Designing a minibinder against a Paenibacillus C40 peptidase

A lone arginine supplied the only positive side chain at the binding site on this target, a C40 family peptidase from Paenibacillus. The rest of the site offered hydrophobic residues on helices, strands and loops, with some polar groups among them.

Target: MKSLGTPYEYGSSRSSTATFDCSDFVRQAYKDALGLTLPADSRQQGDYIKDNGTAVYSIDSLKRGDLVFFMSYKGSSAKSYQGIDKQKQRITHVAIYLGNGQLLHTYSKESGGVIVDQLDGAWVHRFMFGGSVLK

Starting binder, 65 residues: QYPPFTVNGKTFGSSPEYQIPRVIYKIVQKMPKKRAIRTIKRMLKVAPKKEKIFLEALLKEVKKR

Folding the sequences together gives this model.
């Protein structure tokens, strides 16, 4: 397995290789804690959330504990995402929502593992949907 | 149903409200001490009152590492 990027300027996550670290983190956490085996990668995890009927498509609808799914980074401004149909984009990142704009996730080995970030800036523009693993 | 779990001498039950705390507990158990402390403190800033009790217990347990 080869990592496709390093966030030397951490905070502005680069996408495709980080999805393996982030989805593995989510998968392991729920398996260890609840005995719940989520699918292997962020795309399949997103499908799982859509299939279980809990998907929400507004940040304001997110609840603590939801998984949140993001598309690729294309820039820090809303302009970089103008005209994009977000629901047709590939999922490249997943995090656990802690409420009040906080994300619990990992997106590179160089970030030192699991971190808490704000759901702001590019993360808002990259947001696709979220939903509950727990019904 | 999930069995109760204990953090720093406090027991947290099996009810649905403790499912997310249980996930957090397992995540933090795998973190190095300094990162765990920093992460718990960030979570405390936004935690609901009930989860603050859990997170404070978790912080004390990690500090004992």
């Amino acid at each position: 397995m080869k990592s496709l990027g390093t966030p030397y300027e951490y905070g502005s996550s680069r996408s495709s290789t980080a999805t393996f670290d982030c989805s593995d983190f989510v998968r392991q956490a729920y398996k260890d804690a609840l005995g719940l085996t989520l699918p292997a990668d962020s795309r399949q995890q997103g499908d799982y959330i859509k299939d279980n009927g809990t998907a929400v498509y507004s940040i304001d609808s997110l609840k603590r504990g939801d998984l949140v799914f993001f598309m690729s980074y294309k820039g820090s401004s809303a302009k970089s995402y103008q005209g994009i149909d977000k629901q047709k984009q590939r999922i490249t990142h997943v995090a656990i929502y802690l409420g009040n704009g906080q994300l619990l996730h990992t997106y590179s080995k160089e970030s030192g593992g699991v971190i808490v970030d704000q759901l702001d800036g590019a993360w808002v523009h990259r947001f696709m949907f979220g939903g509950s693993v727990l019904k | 149903q999930y069995p109760p779990f204990t953090v720093n001498g406090k027991t947290f039950g099996s009810s649905p409200e403790y499912q997310i705390p249980r996930v957090i507990y397992k995540i933090v158990q795998k973190m190095p001490k300094k990162r765990a402390i920093r992460t718990i403190k960030r979570m405390l800033k936004v935690a609901p009152k009930k989860e603050k009790i859990f997170l404070e217990a978790l912080l004390k347990e990690v500090k004992k590492r």

All structures and outcomes here were computed, and none was measured. The binder's first helix lay against target Ala33 and Leu34, its second reached the strands bearing target Leu104 and Val116, and its third met the arginine, Arg64. Each round mutated the best design so far, called the parent, and was compared with it.

1. M43F replaced a methionine in the binder's second helix that packed on target Leu104. The variant ranked lower and could not be placed reliably on the target, so the parent stayed. A rigid ring may have fitted less easily than methionine's flexible chain.

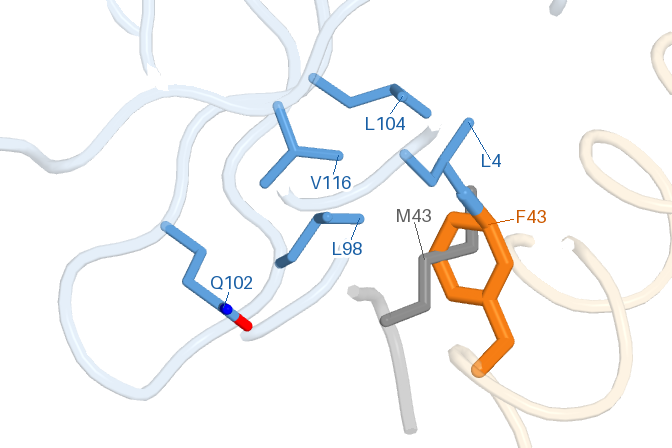
M43F near target Leu98, Leu104 and Val116, with the old side chain gray, the new one orange and target residues blue. In every panel, a dashed line is a polar contact in that particular model; only those that persist from model to model count as bonds in the text.

2. R22I/M31I changed binder Arg22, which lay on target Ala33 and Leu34, and Met31, a loop residue touching target Val114. The modelled interface deteriorated, and both were dropped. The binding pose was uncertain; perhaps the shorter, branched isoleucines lacked the necessary reach.

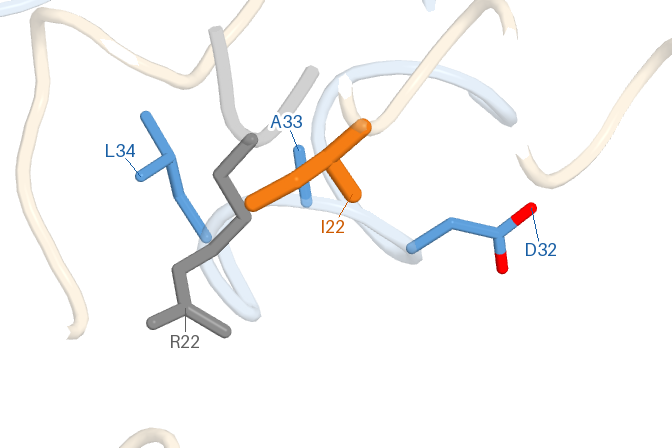
R22I beside target Asp32, Ala33 and Leu34.

3. Q19M/V23Y/E51L altered binder Gln19, against target Leu34 and Leu134; Val23, against target Tyr30, Ala33 and Leu34; and Glu51, which formed a salt bridge with target Arg64. The set ranked far lower and was discarded. No dependable pose emerged, leaving crowding by tyrosine and loss of the charge pair as untested explanations.

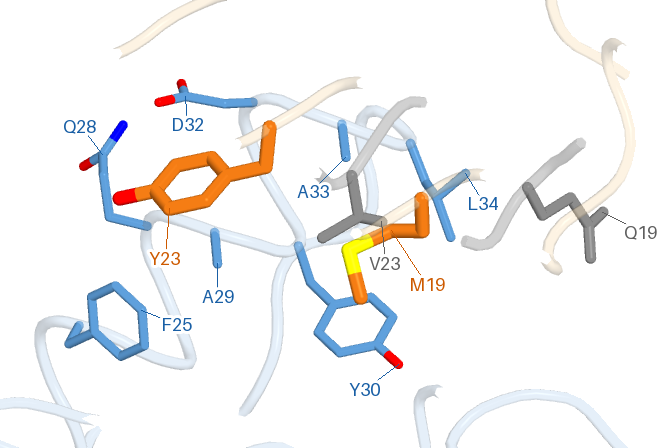
V23Y and Q19M with target Tyr30, Ala33 and Leu34.

4. I24L/E51K changed binder Ile24, which only grazed target Arg64, and reversed the charge of that arginine's partner, Glu51. The pair was predicted to impair binding severely and was rejected. The pose was again uncertain, though repulsion between lysine and arginine was a plausible cause.

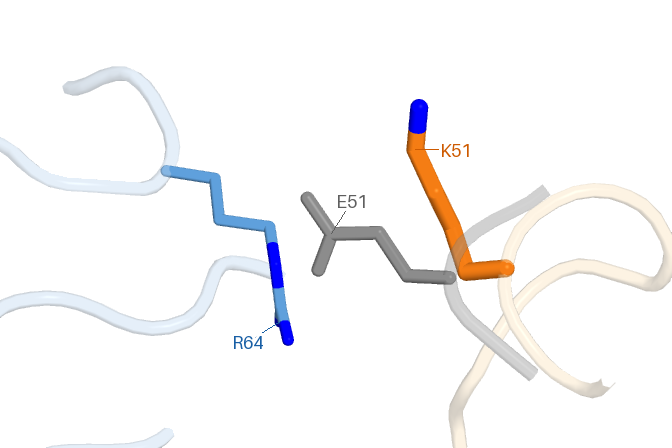
E51K, laid onto the parent's pose, beside target Arg64.

5. I20L swapped isomers in the first helix, where binder Ile20 packed on target Gly65 and Leu134. The modelled interface improved greatly, and this design became the parent. Leu20 kept Gly65 but exchanged Leu134 for target Arg64, while binder Met43 shifted from target Leu104 to Leu98. Moving the branch point one carbon outward probably let the side chain sit better over the glycine.

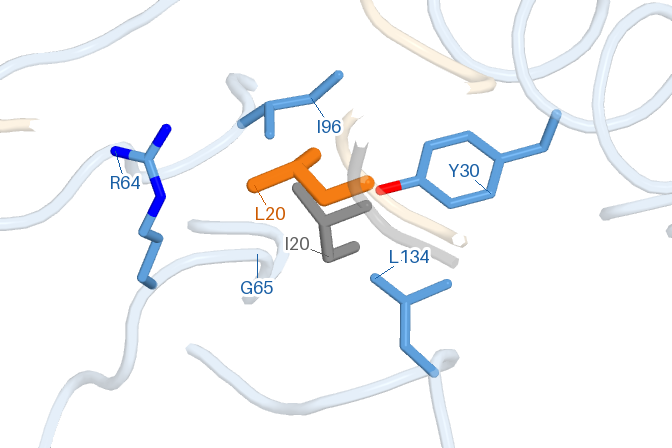
I20L among target Arg64, Gly65 and Leu134.

6. V23I/R42K/V46K enlarged binder Val23, on target Tyr30, Ala33 and Leu34, and changed two second-helix residues. Arg42 hydrogen-bonded with target Gln102 and Val116, and Val46 packed on target Leu98, Asn100 and Gln102. The trio ranked higher and was carried forward. Ile23 and Lys42 kept their predecessors' partners, while Lys46 left Leu98 and gained a backbone hydrogen bond to Asn100. Binder Leu20 now reached target Leu98, and Met43 reached target Val116. Snugger packing may have helped, but no single mutation could be credited.

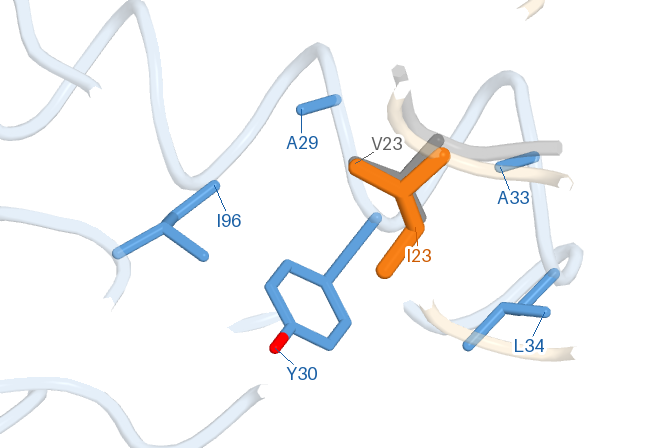
V23I against target Tyr30, Ala33 and Leu34.

7. Q19E/I23M/K30M involved three first-helix residues: Gln19 on target Leu34 and Leu134, Ile23 on target Tyr30, Ala33 and Leu34, and Lys30, salt-bridged to target Asp32. A steep fall in rank left the parent in place. Met30 hardly reached Asp32, Met23 traded Leu34 for target Ala29, and Glu19 held a charge against the leucines. Binder Lys26 also lost Asp32, so the missing charge pair was only one of several suspects.

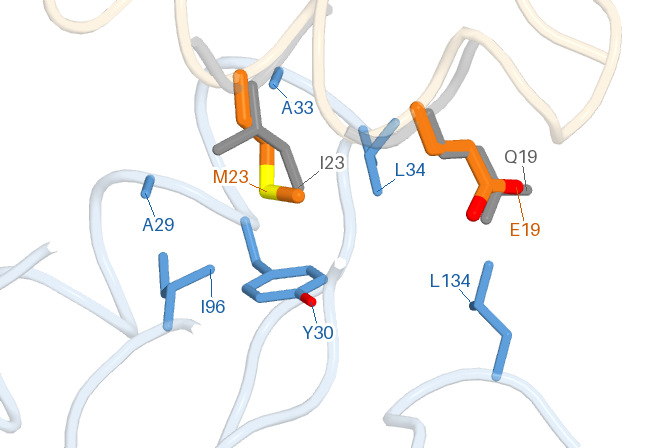
I23M and Q19E with target Ala29, Tyr30, Leu34 and Leu134.

8. R35A/T39D removed binder Arg35, which hydrogen-bonded to the backbone of target Gly112, and replaced Thr39, which brushed target Val114 and Val116. The pair was predicted to improve binding and joined the parent. Ala35 made no lasting contact, whereas Asp39 packed on target Ile115 and Val116. Closer contact along this strand may have outweighed the lost hydrogen bond.

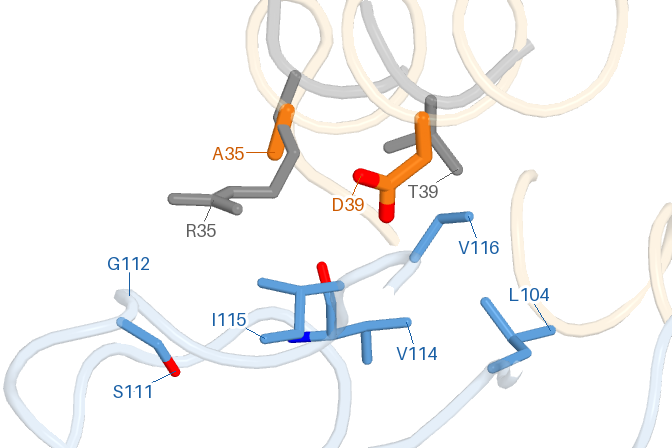
T39D and R35A near target Gly112, Ile115 and Val116.

9. I27M/D39E lengthened binder Ile27, on target Phe25, Ala29 and Val114, and Asp39, on target Ile115 and Val116. The ranking was essentially unchanged, and the parent was retained. Met27 exchanged Ala29 for target Leu104, and Glu39 hydrogen-bonded to the Val116 backbone. Binder Met31 lost target Val114, however, so gains and losses may have cancelled.

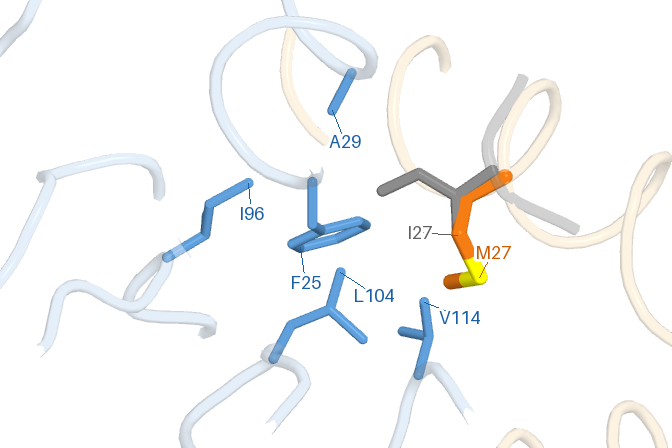
I27M among target Phe25, Ala29, Leu104 and Val114.

10. P32L replaced a proline in the binder loop between the first two helices, a residue with no stable target contact. The modelled interface deteriorated sharply, and the proline stayed. No trustworthy pose remained to explain this. Proline restricts the backbone, so it may have held the helices in their binding arrangement.

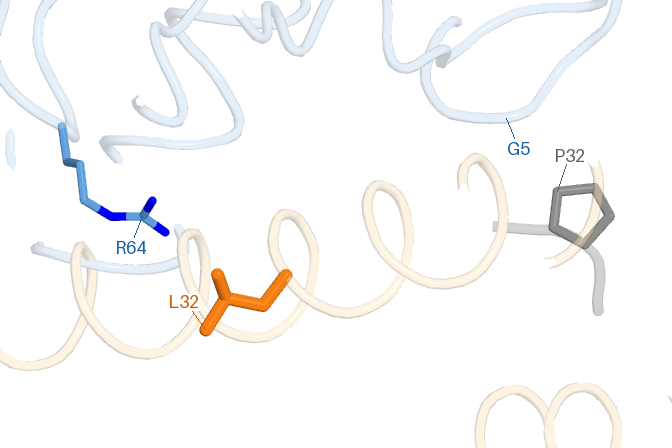
P32L, laid onto the parent's pose, with target Gly5 and Arg64.

11. R38W/M43W put tryptophans in place of binder Arg38, hydrogen-bonded to the backbone of target Val114, and Met43, by now packed on target Leu98, Leu104 and Val116. The variant ranked far lower and was set aside. Trp38 made no consistent contact, while Trp43 kept methionine's partners. Binder Gln19 and Ile24 lost target Leu34 and Leu98 respectively, suggesting that the added bulk disturbed the first helix.

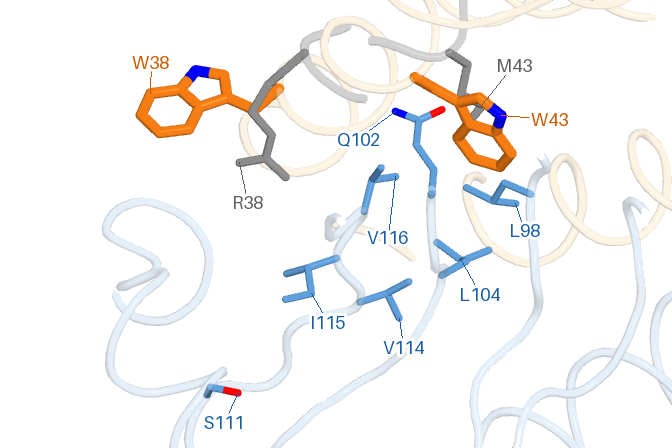
M43W and R38W near target Leu98, Leu104, Val114 and Val116.

12. Y2L changed binder Tyr2, a loop residue that packed on target Leu34 and hydrogen-bonded to its backbone. Predicted binding stayed about level, and the parent was kept. Leu2 preserved the packing without the hydrogen bond, which therefore appeared to contribute little.

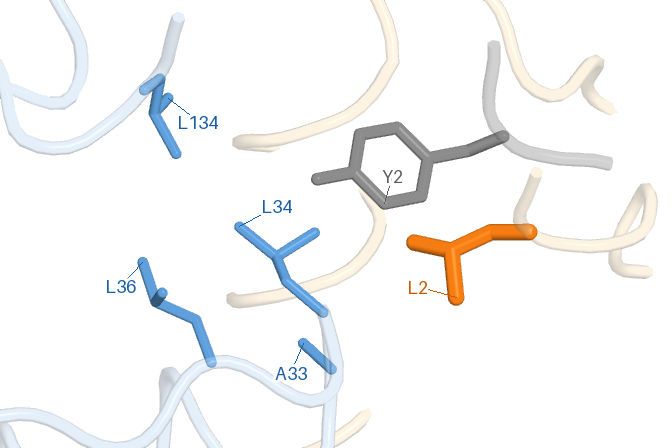
Y2L beside target Leu34, Leu36 and Leu134.

13. Y2K/Q19E introduced charges at binder Tyr2 and Gln19, both of which touched target Leu34, with Gln19 also on target Leu134. The design ranked lower and was not adopted. Both new residues kept the old contacts, so these did not explain the result. Charged groups may have paid a price for shedding water beside the leucines.

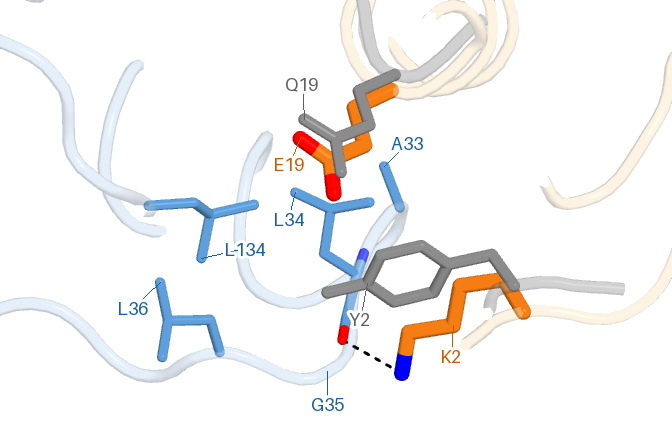
Y2K and Q19E near target Leu34 and Leu134.

14. R22W/M43L changed binder Arg22, on target Ala33, and Met43, on target Leu98, Leu104 and Val116. The pair was predicted to impair binding greatly and was dropped. Trp22 added a hydrogen bond to the Ala33 backbone, but Leu43 held only Val116, and binder Leu20 and Ile23 lost target Gly65 and Leu34 respectively. Leucine may have been too short here, although tryptophan could have shared the blame.

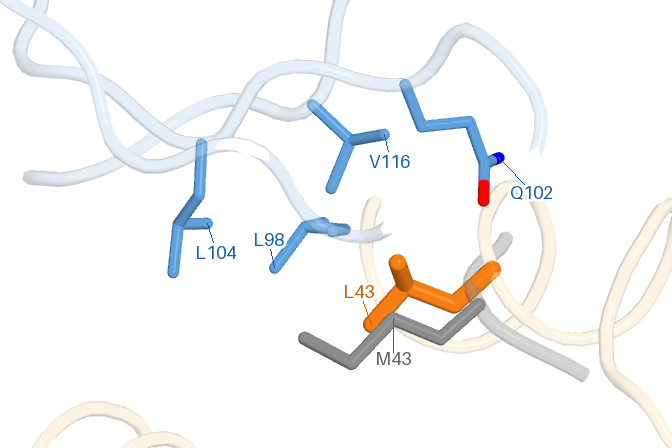
M43L with target Leu98, Leu104 and Val116.

15. I23R/M31P/D39I replaced binder Ile23, on target Tyr30, Ala33 and Leu34; Met31, on target Val114; and Asp39, on target Ile115 and Val116. The modelled interface deteriorated markedly, so the parent stood. Arg23 hydrogen-bonded to Tyr30 and the backbone of target Gly65 but left Leu34. Pro31 kept Val114, and Ile39 moved onto it, abandoning Ile115 and Val116. The new bonds may not have repaid the cost of a charge in hydrophobic surroundings.

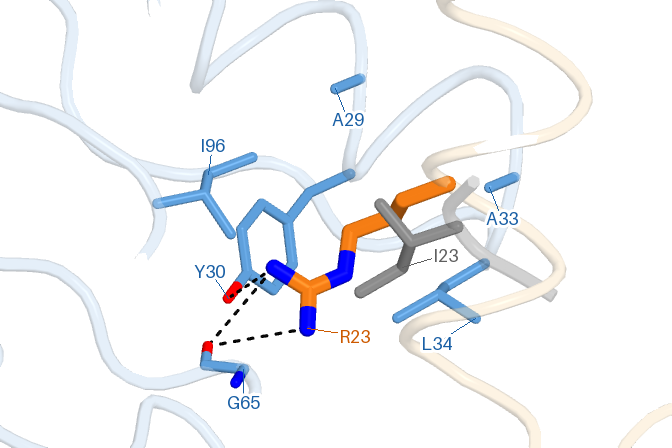
I23R among target Tyr30, Ala33, Leu34 and Gly65.

16. K26L/K46G removed two binder lysines: Lys26, on target Asp32 and Ala33, and Lys46, on target Asn100 and Gln102. This variant ranked lower and went no further. Leu26 kept its neighbours but offered Asp32 no positive charge. Gly46 retained the backbone hydrogen bond to Asn100 while losing the packing, and glycine may also have loosened the helix.

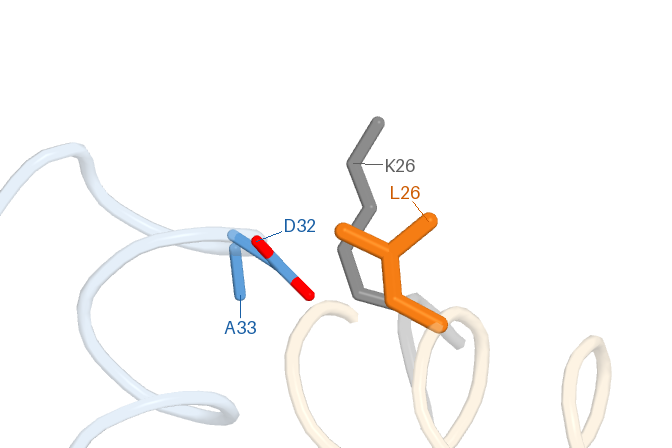
K26L beside target Asp32 and Ala33.

17. L20Y/P32K/R38L changed binder Leu20, on target Arg64, Gly65 and Leu98; Pro32, without a stable contact; and Arg38, bonded to the backbone of target Val114. Together they were predicted to impair binding, and none was kept. Tyr20 retained leucine's partners and hydrogen-bonded to the Leu98 backbone, while Lys32 and Leu38 had no lasting contacts. Losing the proline or arginine's bond could have mattered as much as the larger ring.

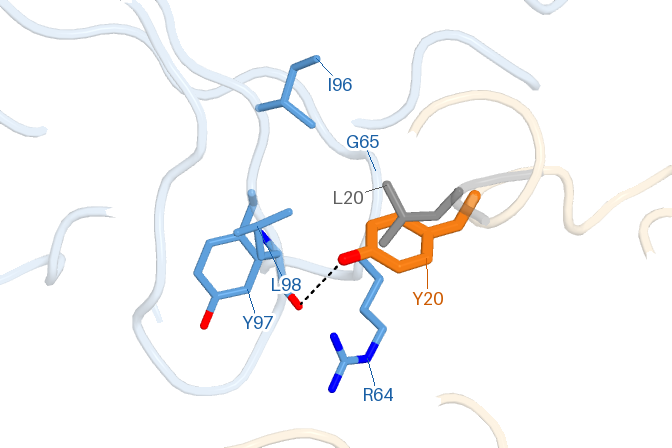
L20Y against target Arg64, Gly65 and Leu98.

The best design was the parent made in round 8, carrying I20L/V23I/R35A/T39D/R42K/V46K. It ranked far higher than the starting binder, and its interface was predicted with confidence.

Final binder: QYPPFTVNGKTFGSSPEYQLPRIIYKIVQKMPKKAAIRDIKKMLKKAPKKEKIFLEALLKEVKKR

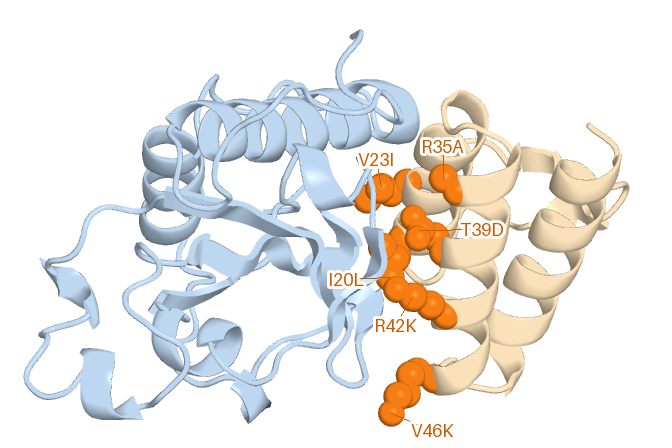
The final complex, with the target pale blue, the binder pale orange and side chains that differ from the start as orange spheres.

The predictions favored a hydrophobic centre of moderately sized side chains. Binder Leu20, over target Arg64, Gly65 and Leu98, had the clearest support, because that mutation was tested alone. Around it sat Ile23 on target Tyr30, Ala33 and Leu34, Ile27 on target Phe25, Ala29 and Val114, and flexible Met43 on target Leu98, Leu104 and Val116.

At the edges, the favored design paired binder Glu51 with target Arg64 and placed Lys26 and Lys30 by target Asp32. Binder Arg38 and Lys42 bonded to the backbone of target Val114 and Val116, with acidic Asp39 alongside and Lys46 at target Asn100. Tyrosine and leucine served about equally at binder position 2.

The predictions argued against phenylalanine at binder position 43 and leucine in place of Pro32. With less certainty, since these came in combinations, they disfavored other replacements of Met43, long or aromatic residues at 23, added charge beside target Leu34, and loss of either salt bridge. Extra hydrogen bonds were no guarantee of a higher rank, particularly where existing packing was lost.